The target is a DUF3052 domain-containing protein from unclassified Betaproteobacteria. The site spans helices, loops and a short stretch of strand, and is rich in aspartates mixed with basic and hydrophobic residues. The binder is an antibody Fv.

Target sequence: MRVLALNPPAHFRALLADAPADLVWLARVAPFDCAVAFADSAKELRAIFTKLEPKLTQDGMIWIAWPKKAAATKTDLHENLVRDIGLDADLVDIKVCAIDSTWSGLKFVRRVRDRVKS

Starting design: VH: QVQLQQSGPELVRPGVSVKISCKGSGYILSKGGLHWVKQSHAESLEWIGVIYIRVGRTNYNQKFKDKATMTVDISSSTAYLELARLTSEDSAIYYCARLISPLSDEGYWGQGTLVTVSS VL: DIVMTQTPKFLLVSAGDKVTITCKASQSVGEFVTWYQQKPGQSPKLLIYYASERYAGVPDRFTGSGYGTDFTFTISTVQAEDLAVYFCQQYWNSPHTFGGGTKVEIK

Modelled complex:
């Protein structure tokens, strides 16, 4: 599994050291199976989808993380806007969760009928 | 050059339904969202909603939820707006539009479709 | 619903004048504001998106700025072909509401 982490906070980078050994961590954007992208503005989030969607594998996933309302980081992002930006990139949201006390997350995948078999 | 071509004017009586078409050239209706907008007069624009074409989801302005139905036929590159139980308040120009998205930096509006509901 | 209060409603100007139009949002919309131009008998055309980004092919005299609740659209040196109604729209939250429009006439 090829994995990207974009804009990860410091504590998330520490967790990368404990990741399973069979993951292939990409140093730059290339075709990937899983990405976790941290964004704190809608402009940044749109750029993230523009960059990542063309490189997402057919069965891959993109996790978007954004600051919760209570977080110190100010943001123009909220769950419905994050969803709308992902839908506008032809990806469907399938799971929402709190990543931790600071970050909310939304998981995006290609719709099964839109996947191209390799 | 016209990227979105809408169906012609409609003159209808109250109580009927009308279905407006919006045909895209090339691949314009194969990805992202397509928006619909009502213009009642020169200074009154109202957003009806968006249909996300490939994923098949819609988001309606609550004002239009029971009035409007957005659909798309990807194979014919044609989107539709159906307006139900028309009244004189529905008389307007209706536009389909593409906006800037993560998948496209092009934005276009159709030429508009005039709907006139005679009283 | 987020209200977009657009002012002024009407401007009569001479060619070469600076035109300034404002939109105030009833709550923060970040930078999710779009500006449109609608010439007589035409459909709206996109000029500015993300509050300040000029759409491809739009002349340099058209600019936008703002963040949060206060947005400004400017025509630095208005020309005769700029006769139109101008609209702002927020698309930060549904429904994506429009301003009431500003009619610009050239004397």
């Amino acid at each position: 599994m090829r994995v990207l982490a974009l804009n990860p906070p410091a504590h998330f980078r520490a967790l990368l050291a404990d990741a399973p050994a069979d993951l292939v961590w990409l140093a730059r954007v290339a075709p990937f199976d899983c990405a976790v992208a941290f964004a704190d503005s809608a402009k940044e989030l749109r750029a993230i989808f523009t960059k990542l969607e063309p490189k997402l594998t057919q069965d891959g996933m993109i996790w978007i993380a954004w600051p919760k309302k209570a977080a110190a980081t100010k943001t123009d992002l909220h769950e419905n806007l994050v969803r709308d930006i992902g839908l506008d990139a032809d990806l469907v949201d399938i799971k929402v969760c709190a990543i931790d006390s600071t970050w909310s997350g939304l998981k995006f995948v290609r719709r099964v009928r839109d996947r191209v078999k390799s | 050059q016209v990227q979105l071509q809408q169906s012609g004017p409609e003159l209808v009586r109250p109580g009927v339904s009308v279905k407006i078409s919006c045909k895209g050239s090339g691949y314009i209706l194969s990805k992202g969202g397509l928006h619909w907008v009502k213009q009642s007069h020169a200074e009154s624009l109202e957003w009806i909603g968006v249909i996300y074409i490939r994923v098949g989801r819609t988001n309606y302005n609550q004002k239009f939820k029971d009035k409007a139905t957005m659909t798309v036929d990807i194979s014919s590159s044609t989107a539709y707006l159906e307006l139900a139980r028309l009244t004189s308040e529905d008389s307007a120009i209706y536009y389909c539009a593409r906006l800037i998205s993560p998948l496209s930096d092009e934005g276009y509006w159709g030429q508009g479709t005039l709907v006139t509901v005679s009283s | 619903d987020i209200v977009m209060t657009q002012t002024p409603k009407f401007l009569l100007v001479s060619a070469g004048d600076k035109v300034t139009i404002t939109c105030k949002a009833s709550q923060s919309v970040g930078e999710f504001v779009t500006w449109y131009q609608q010439k007589p008998g035409q459909s709206p055309k996109l000029l500015i998106y993300y509050a300040s980004e000029r759409y491809a092919g739009v002349p340099d005299r058209f600019t936008g700025s703002g963040y949060g609740t206060d947005f400004t659209f400017t025509i630095s040196t208005v020309q005769a072909e700029d006769l139109a109604v101008y609209f702002c729209q927020q698309y930060w939250n549904s429904p994506h509401t429009f301003g009431g429009g500003t009619k610009v006439e050239i004397k």

Residues are numbered sequentially along each chain, not by an antibody scheme. Structures and outcomes alike are computed rather than measured, with each replacement judged by how a structure prediction model scores the interface.

## Variant 1

What happens when light-chain Y50W/W92Y exchanges aromatic residues in CDR-L2 and CDR-L3?

Result: The pair is predicted to be beneficial and is carried forward. Light-chain position 50 shifts its packing from target R46 to K43. Light-chain Y92 keeps the tryptophan's packing against target D76 and H78 and its hydrogen bond to the D76 backbone, loses a backbone hydrogen bond to H78, and reaches L81. CDR-H3 contacts also rearrange, and neither replacement can be credited alone.

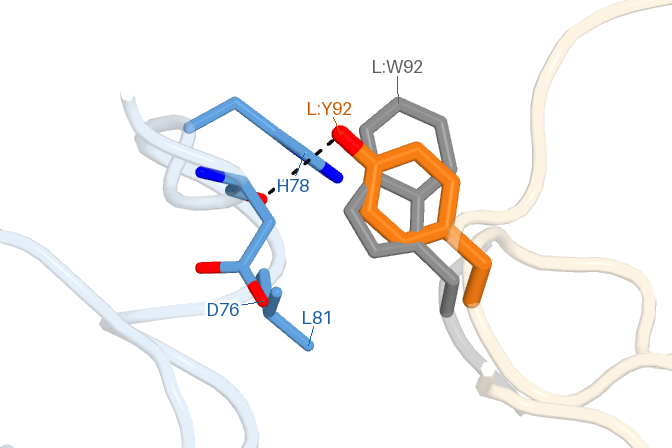
Light-chain W92Y, with the old side chain in gray, the new one in orange, and target D76, H78 and L81 in blue. Dashes in these pictures mark polar contacts in a single prediction; the discussion ignores those that don't recur across predictions.

## Variant 2

How does a positive charge fare in CDR-L3, with light-chain Y92K?

Result: This variant is predicted to bind worse than the best design so far. Lysine still touches target D76, but forms no salt bridge and loses both the hydrogen bond and the packing against H78 and L81. A flexible chain probably covers this patch less well than a ring.

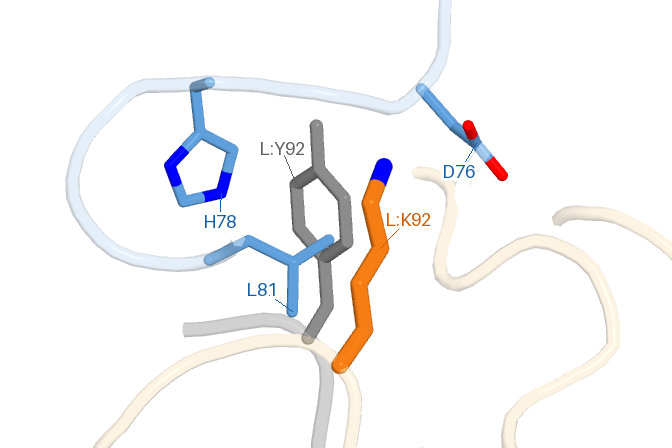
Light-chain Y92K beside target D76, H78 and L81.

## Variant 3

What does heavy-chain R57P do in CDR-H2?

Result: It is far inferior by the score. Proline keeps the contact with target L87 but cannot replace arginine's salt bridge to D93. That bridge may outweigh any repulsion from nearby target R83, although proline could also strain the loop.

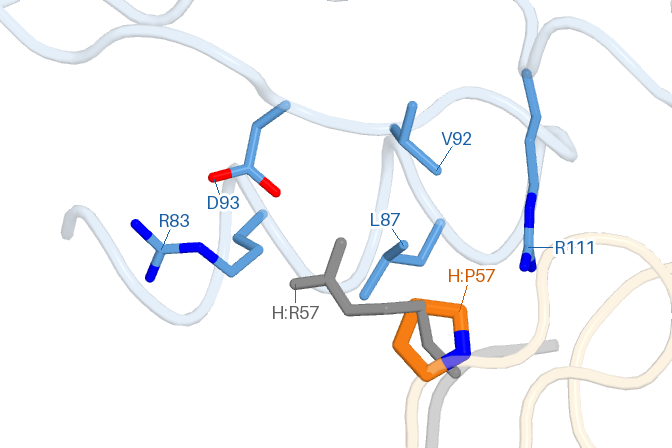
Heavy-chain R57P with target R83, L87, V92, D93 and R111.

## Variant 4

What follows when heavy-chain L103K puts a charge in CDR-H3?

Result: The replacement is predicted to be deleterious. Leucine lies against target R46, F49, D88 and A89. Lysine keeps only A89 of these and forms salt bridges with target E53 and D90, while heavy-chain S101 loses its hydrogen bond to target D88. The new charge pairs apparently do not repay those losses.

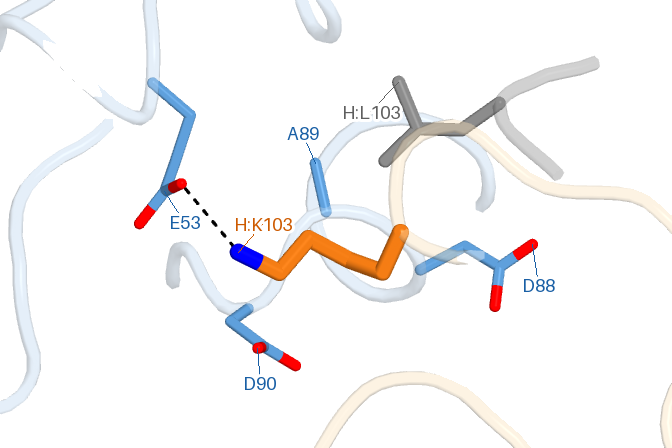
Heavy-chain L103K, with the old binder laid onto the new pose, near target E53, D88, A89 and D90.

## Variant 5

How does methionine compare at the same position, in heavy-chain L103M?

Result: It is superior by the score and becomes the best design so far. Methionine retains leucine's contacts and adds target I85. Its longer, unbranched side chain probably fits this partly hydrophobic surface more fully.

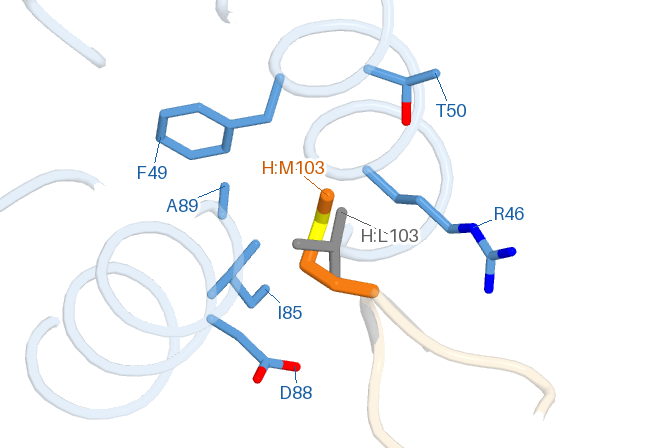
Heavy-chain L103M among target R46, F49, T50, I85, D88 and A89.

## Variant 6

What is the effect of giving a CDR-H1 glycine a side chain, through heavy-chain G32E?

Result: The variant is predicted to bind far worse. Glycine's backbone hydrogen bond to target D90 disappears, and glutamate only grazes D88 and D90. Added bulk may displace the backbone, and repulsion from these aspartates could compound the problem.

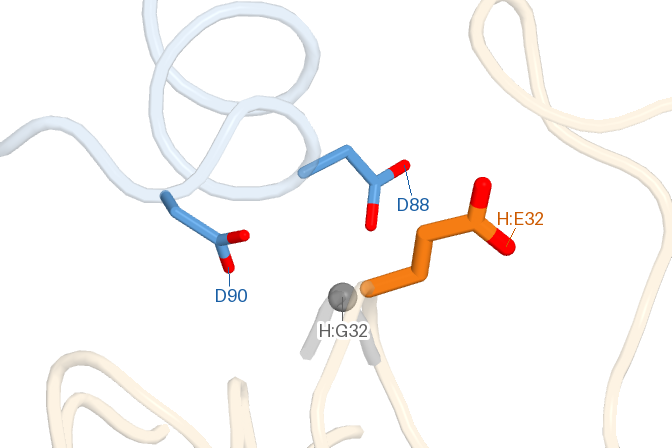
Heavy-chain G32E near target D88 and D90.

## Variant 7

Does light-chain S94N, a larger polar residue in CDR-L3, change the prediction?

Result: It is predicted to be neutral and is not kept. Serine hardly reaches target D84, whereas asparagine hydrogen bonds to it. Heavy-chain N59 also gains a hydrogen bond to target D84, and light-chain N93 one to target H78. Such bonds may do little more than replace bonds to water.

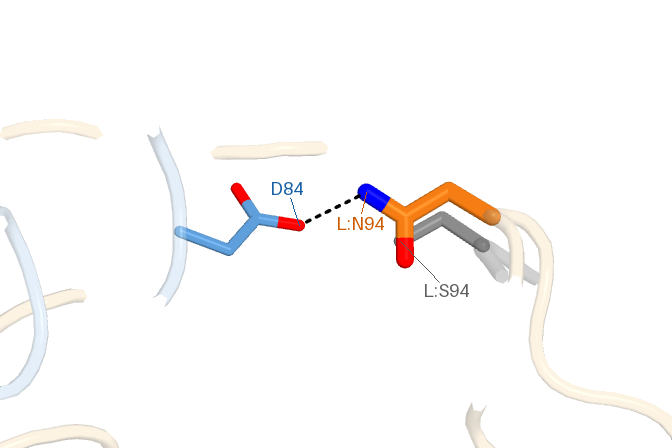
Light-chain S94N beside target D84.

## Variant 8

What does lysine bring to CDR-H3 in heavy-chain S104K?

Result: The score is about the same, so serine stays. Serine only brushes target R46 and D88. Lysine rests against D88 without forming a salt bridge, so its charge seems to go largely unused.

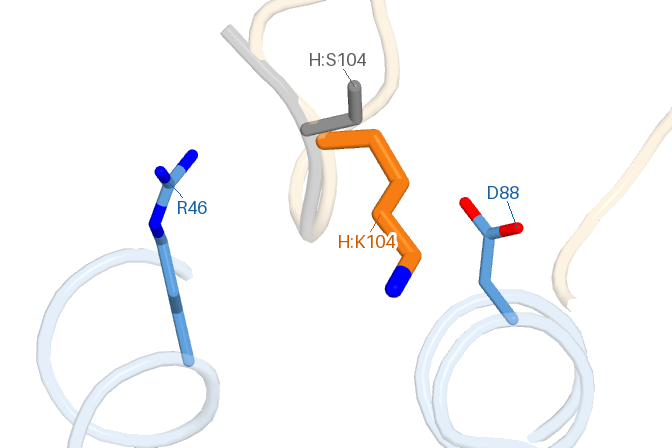
Heavy-chain S104K with target R46 and D88.

## Variant 9

How does a hydrophobic residue fare in CDR-L3, with light-chain S94L?

Result: This replacement is predicted to be neutral and is set aside. Leucine turns serine's marginal contact with target D84 into packing, and light-chain N93 gains a hydrogen bond to target H78. Nonpolar contact with an aspartate probably offers little.

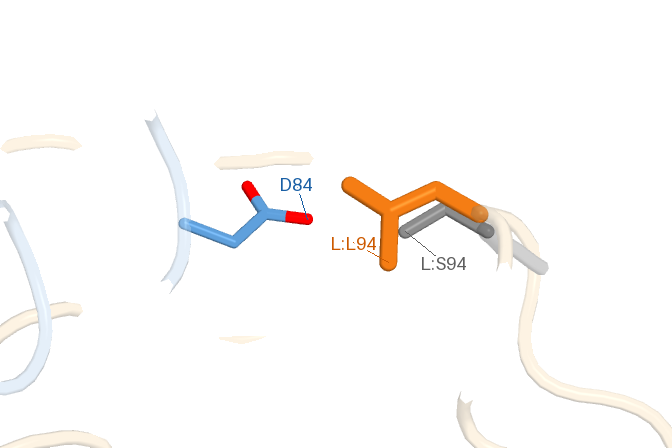
Light-chain S94L next to target D84.

## Variant 10

What if heavy-chain S104G removes a CDR-H3 side chain?

Result: The variant is inferior by the score. Serine's faint contact with target R46 goes, the one with D88 stays faint, and light-chain F32 no longer packs against target D76. These small changes explain little, though glycine may make the loop too flexible.

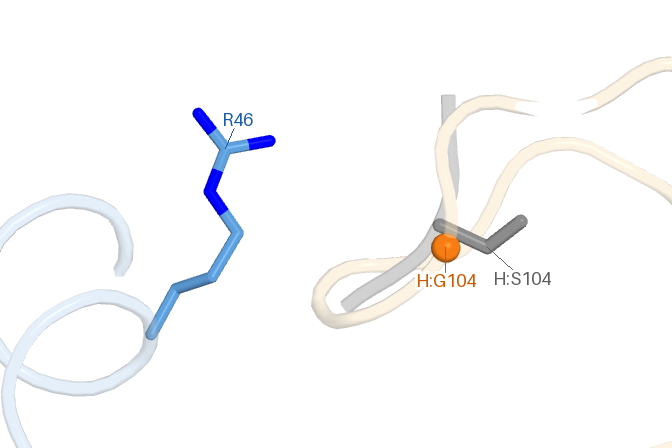
Heavy-chain S104G near target R46.

## Variant 11

Does shortening a CDR-H2 side chain with heavy-chain N59S matter?

Result: Predicted binding is essentially unchanged, and asparagine is retained. It only skims target D84, and serine makes no consistent contact, suggesting that there is little here to lose.

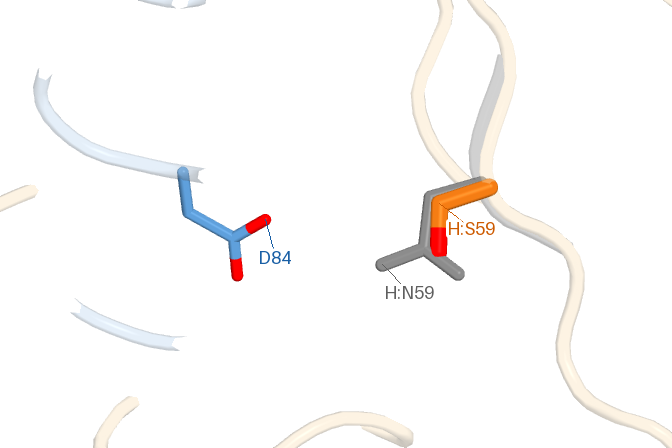
Heavy-chain N59S with target D84.

## Variant 12

What comes of changing a CDR-H2 ring, with heavy-chain Y52H?

Result: It is predicted to be deleterious. Tyrosine packs against target L87 and D88. Histidine keeps the L87 contact but trades the D88 packing for a hydrogen bond. The broader ring appears to be worth more than that bond.

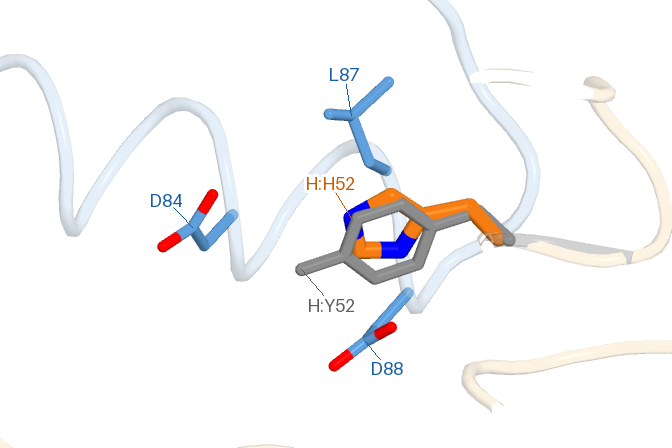
Heavy-chain Y52H beside target D84, L87 and D88.

## Variant 13

How does light-chain Y92S, a hydroxyl without the ring, perform in CDR-L3?

Result: The design is predicted to bind worse. Serine makes a backbone hydrogen bond to target H78, but gives up tyrosine's bond to the D76 backbone and its packing on D76, H78 and L81. As with lysine, lost aromatic coverage is a likely cause.

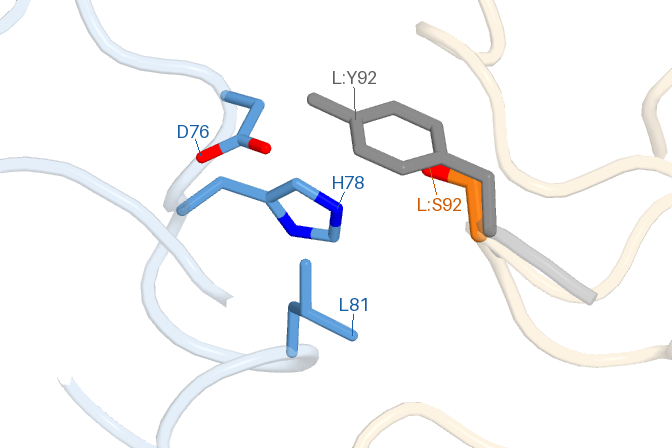
Light-chain Y92S with target D76, H78 and L81.

## Variant 14

What happens when heavy-chain G32T/P102Q alters CDR-H1 and CDR-H3 together?

Result: The pair is far inferior by the score. Glutamine keeps proline's contacts with target R46 and I85 and adds L81. However, heavy-chain positions 32 and 33 lose their backbone hydrogen bonds to target D90 and D88, and light-chain E31 loses its salt bridge to target K43. Variant 6 makes the glycine replacement the likelier cause, but the two effects are not separated.

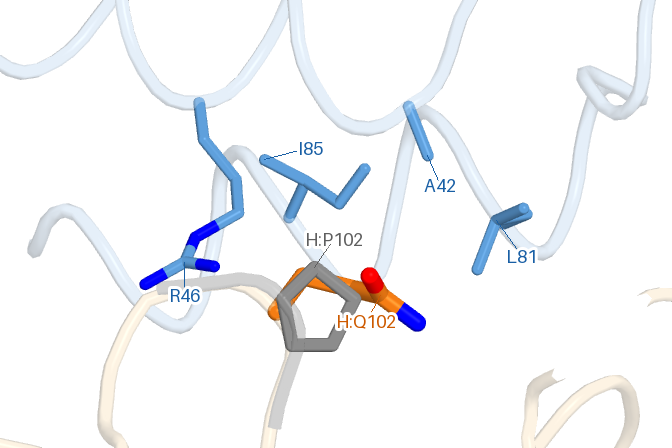
Heavy-chain P102Q among target A42, R46, L81 and I85.

## Variant 15

What does arginine do in CDR-H3, as heavy-chain S104R?

Result: It is predicted to bind better and is carried forward. Where serine scarcely meets the target, arginine packs against target D88, hydrogen bonds to its backbone, and forms salt bridges with D88 and D90. Light-chain N93 also bonds to target H78, though it does so in neutral variants too. Since lysine is neutral here, the gain probably reflects the guanidinium group's reach and multiple hydrogen bond donors more than charge alone.

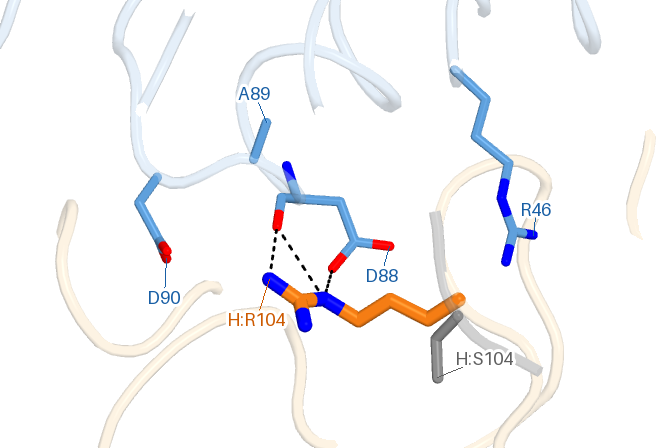
Heavy-chain S104R with target R46, D88, A89 and D90.

## Variant 16

What if heavy-chain R57S/S101R moves an arginine from CDR-H2 to CDR-H3?

Result: The combination is predicted to be strongly deleterious. Heavy-chain position 57 loses its salt bridge to target D93 and most of its contact with L87. Heavy-chain R101 merely packs against target D88, where serine makes a hydrogen bond. The first loss echoes variant 3, but either replacement could contribute.

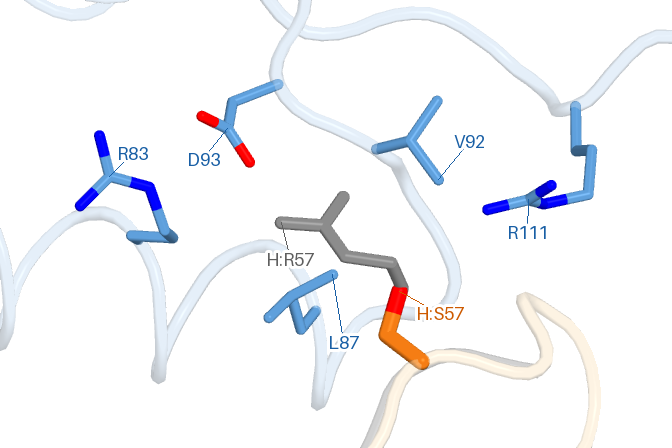
Heavy-chain R57S near target R83, L87, V92, D93 and R111.

## What the predictions favor

The best design overall is variant 15, which combines light-chain Y50W/W92Y with heavy-chain L103M/S104R. It is far superior to the start by the score, and its interface is predicted with confidence.

Final design: VH: QVQLQQSGPELVRPGVSVKISCKGSGYILSKGGLHWVKQSHAESLEWIGVIYIRVGRTNYNQKFKDKATMTVDISSSTAYLELARLTSEDSAIYYCARLISPMRDEGYWGQGTLVTVSS VL: DIVMTQTPKFLLVSAGDKVTITCKASQSVGEFVTWYQQKPGQSPKLLIYWASERYAGVPDRFTGSGYGTDFTFTISTVQAEDLAVYFCQQYYNSPHTFGGGTKVEIK

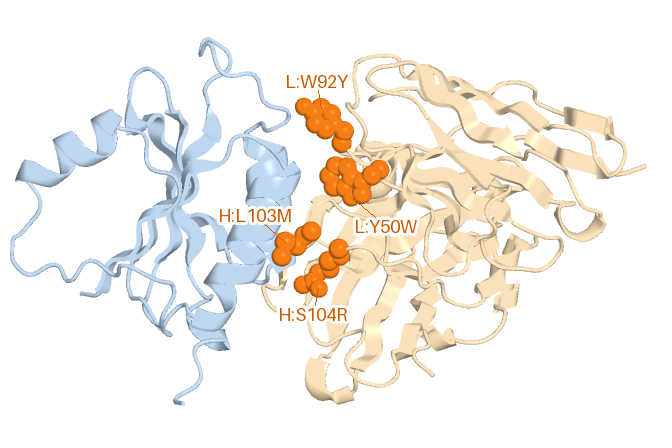
The final complex, with the target in pale blue, the binder in pale orange, and side chains that differ from the start as orange spheres.

The predictions favor a heavy chain that meets the target's aspartates with both backbone and side chains. Heavy-chain G32 and G33 make backbone hydrogen bonds to target D90 and D88. Heavy-chain R104 pairs with the same two aspartates, and heavy-chain R57 with target D93.

Around these polar contacts, they favor broad packing: heavy-chain M103 against target F49, I85 and A89, heavy-chain Y52 against target L87 and D88, and light-chain Y92 across target D76, H78 and L81. Light-chain position 94 and heavy-chain position 59 tolerate the replacements tried, with no predicted gain.

The changes to avoid, by these predictions, are adding a side chain at heavy-chain G32, removing heavy-chain R57, placing glycine at heavy-chain position 104, and trading the packing residues for charged or smaller polar ones, even when that creates a new salt bridge or hydrogen bond.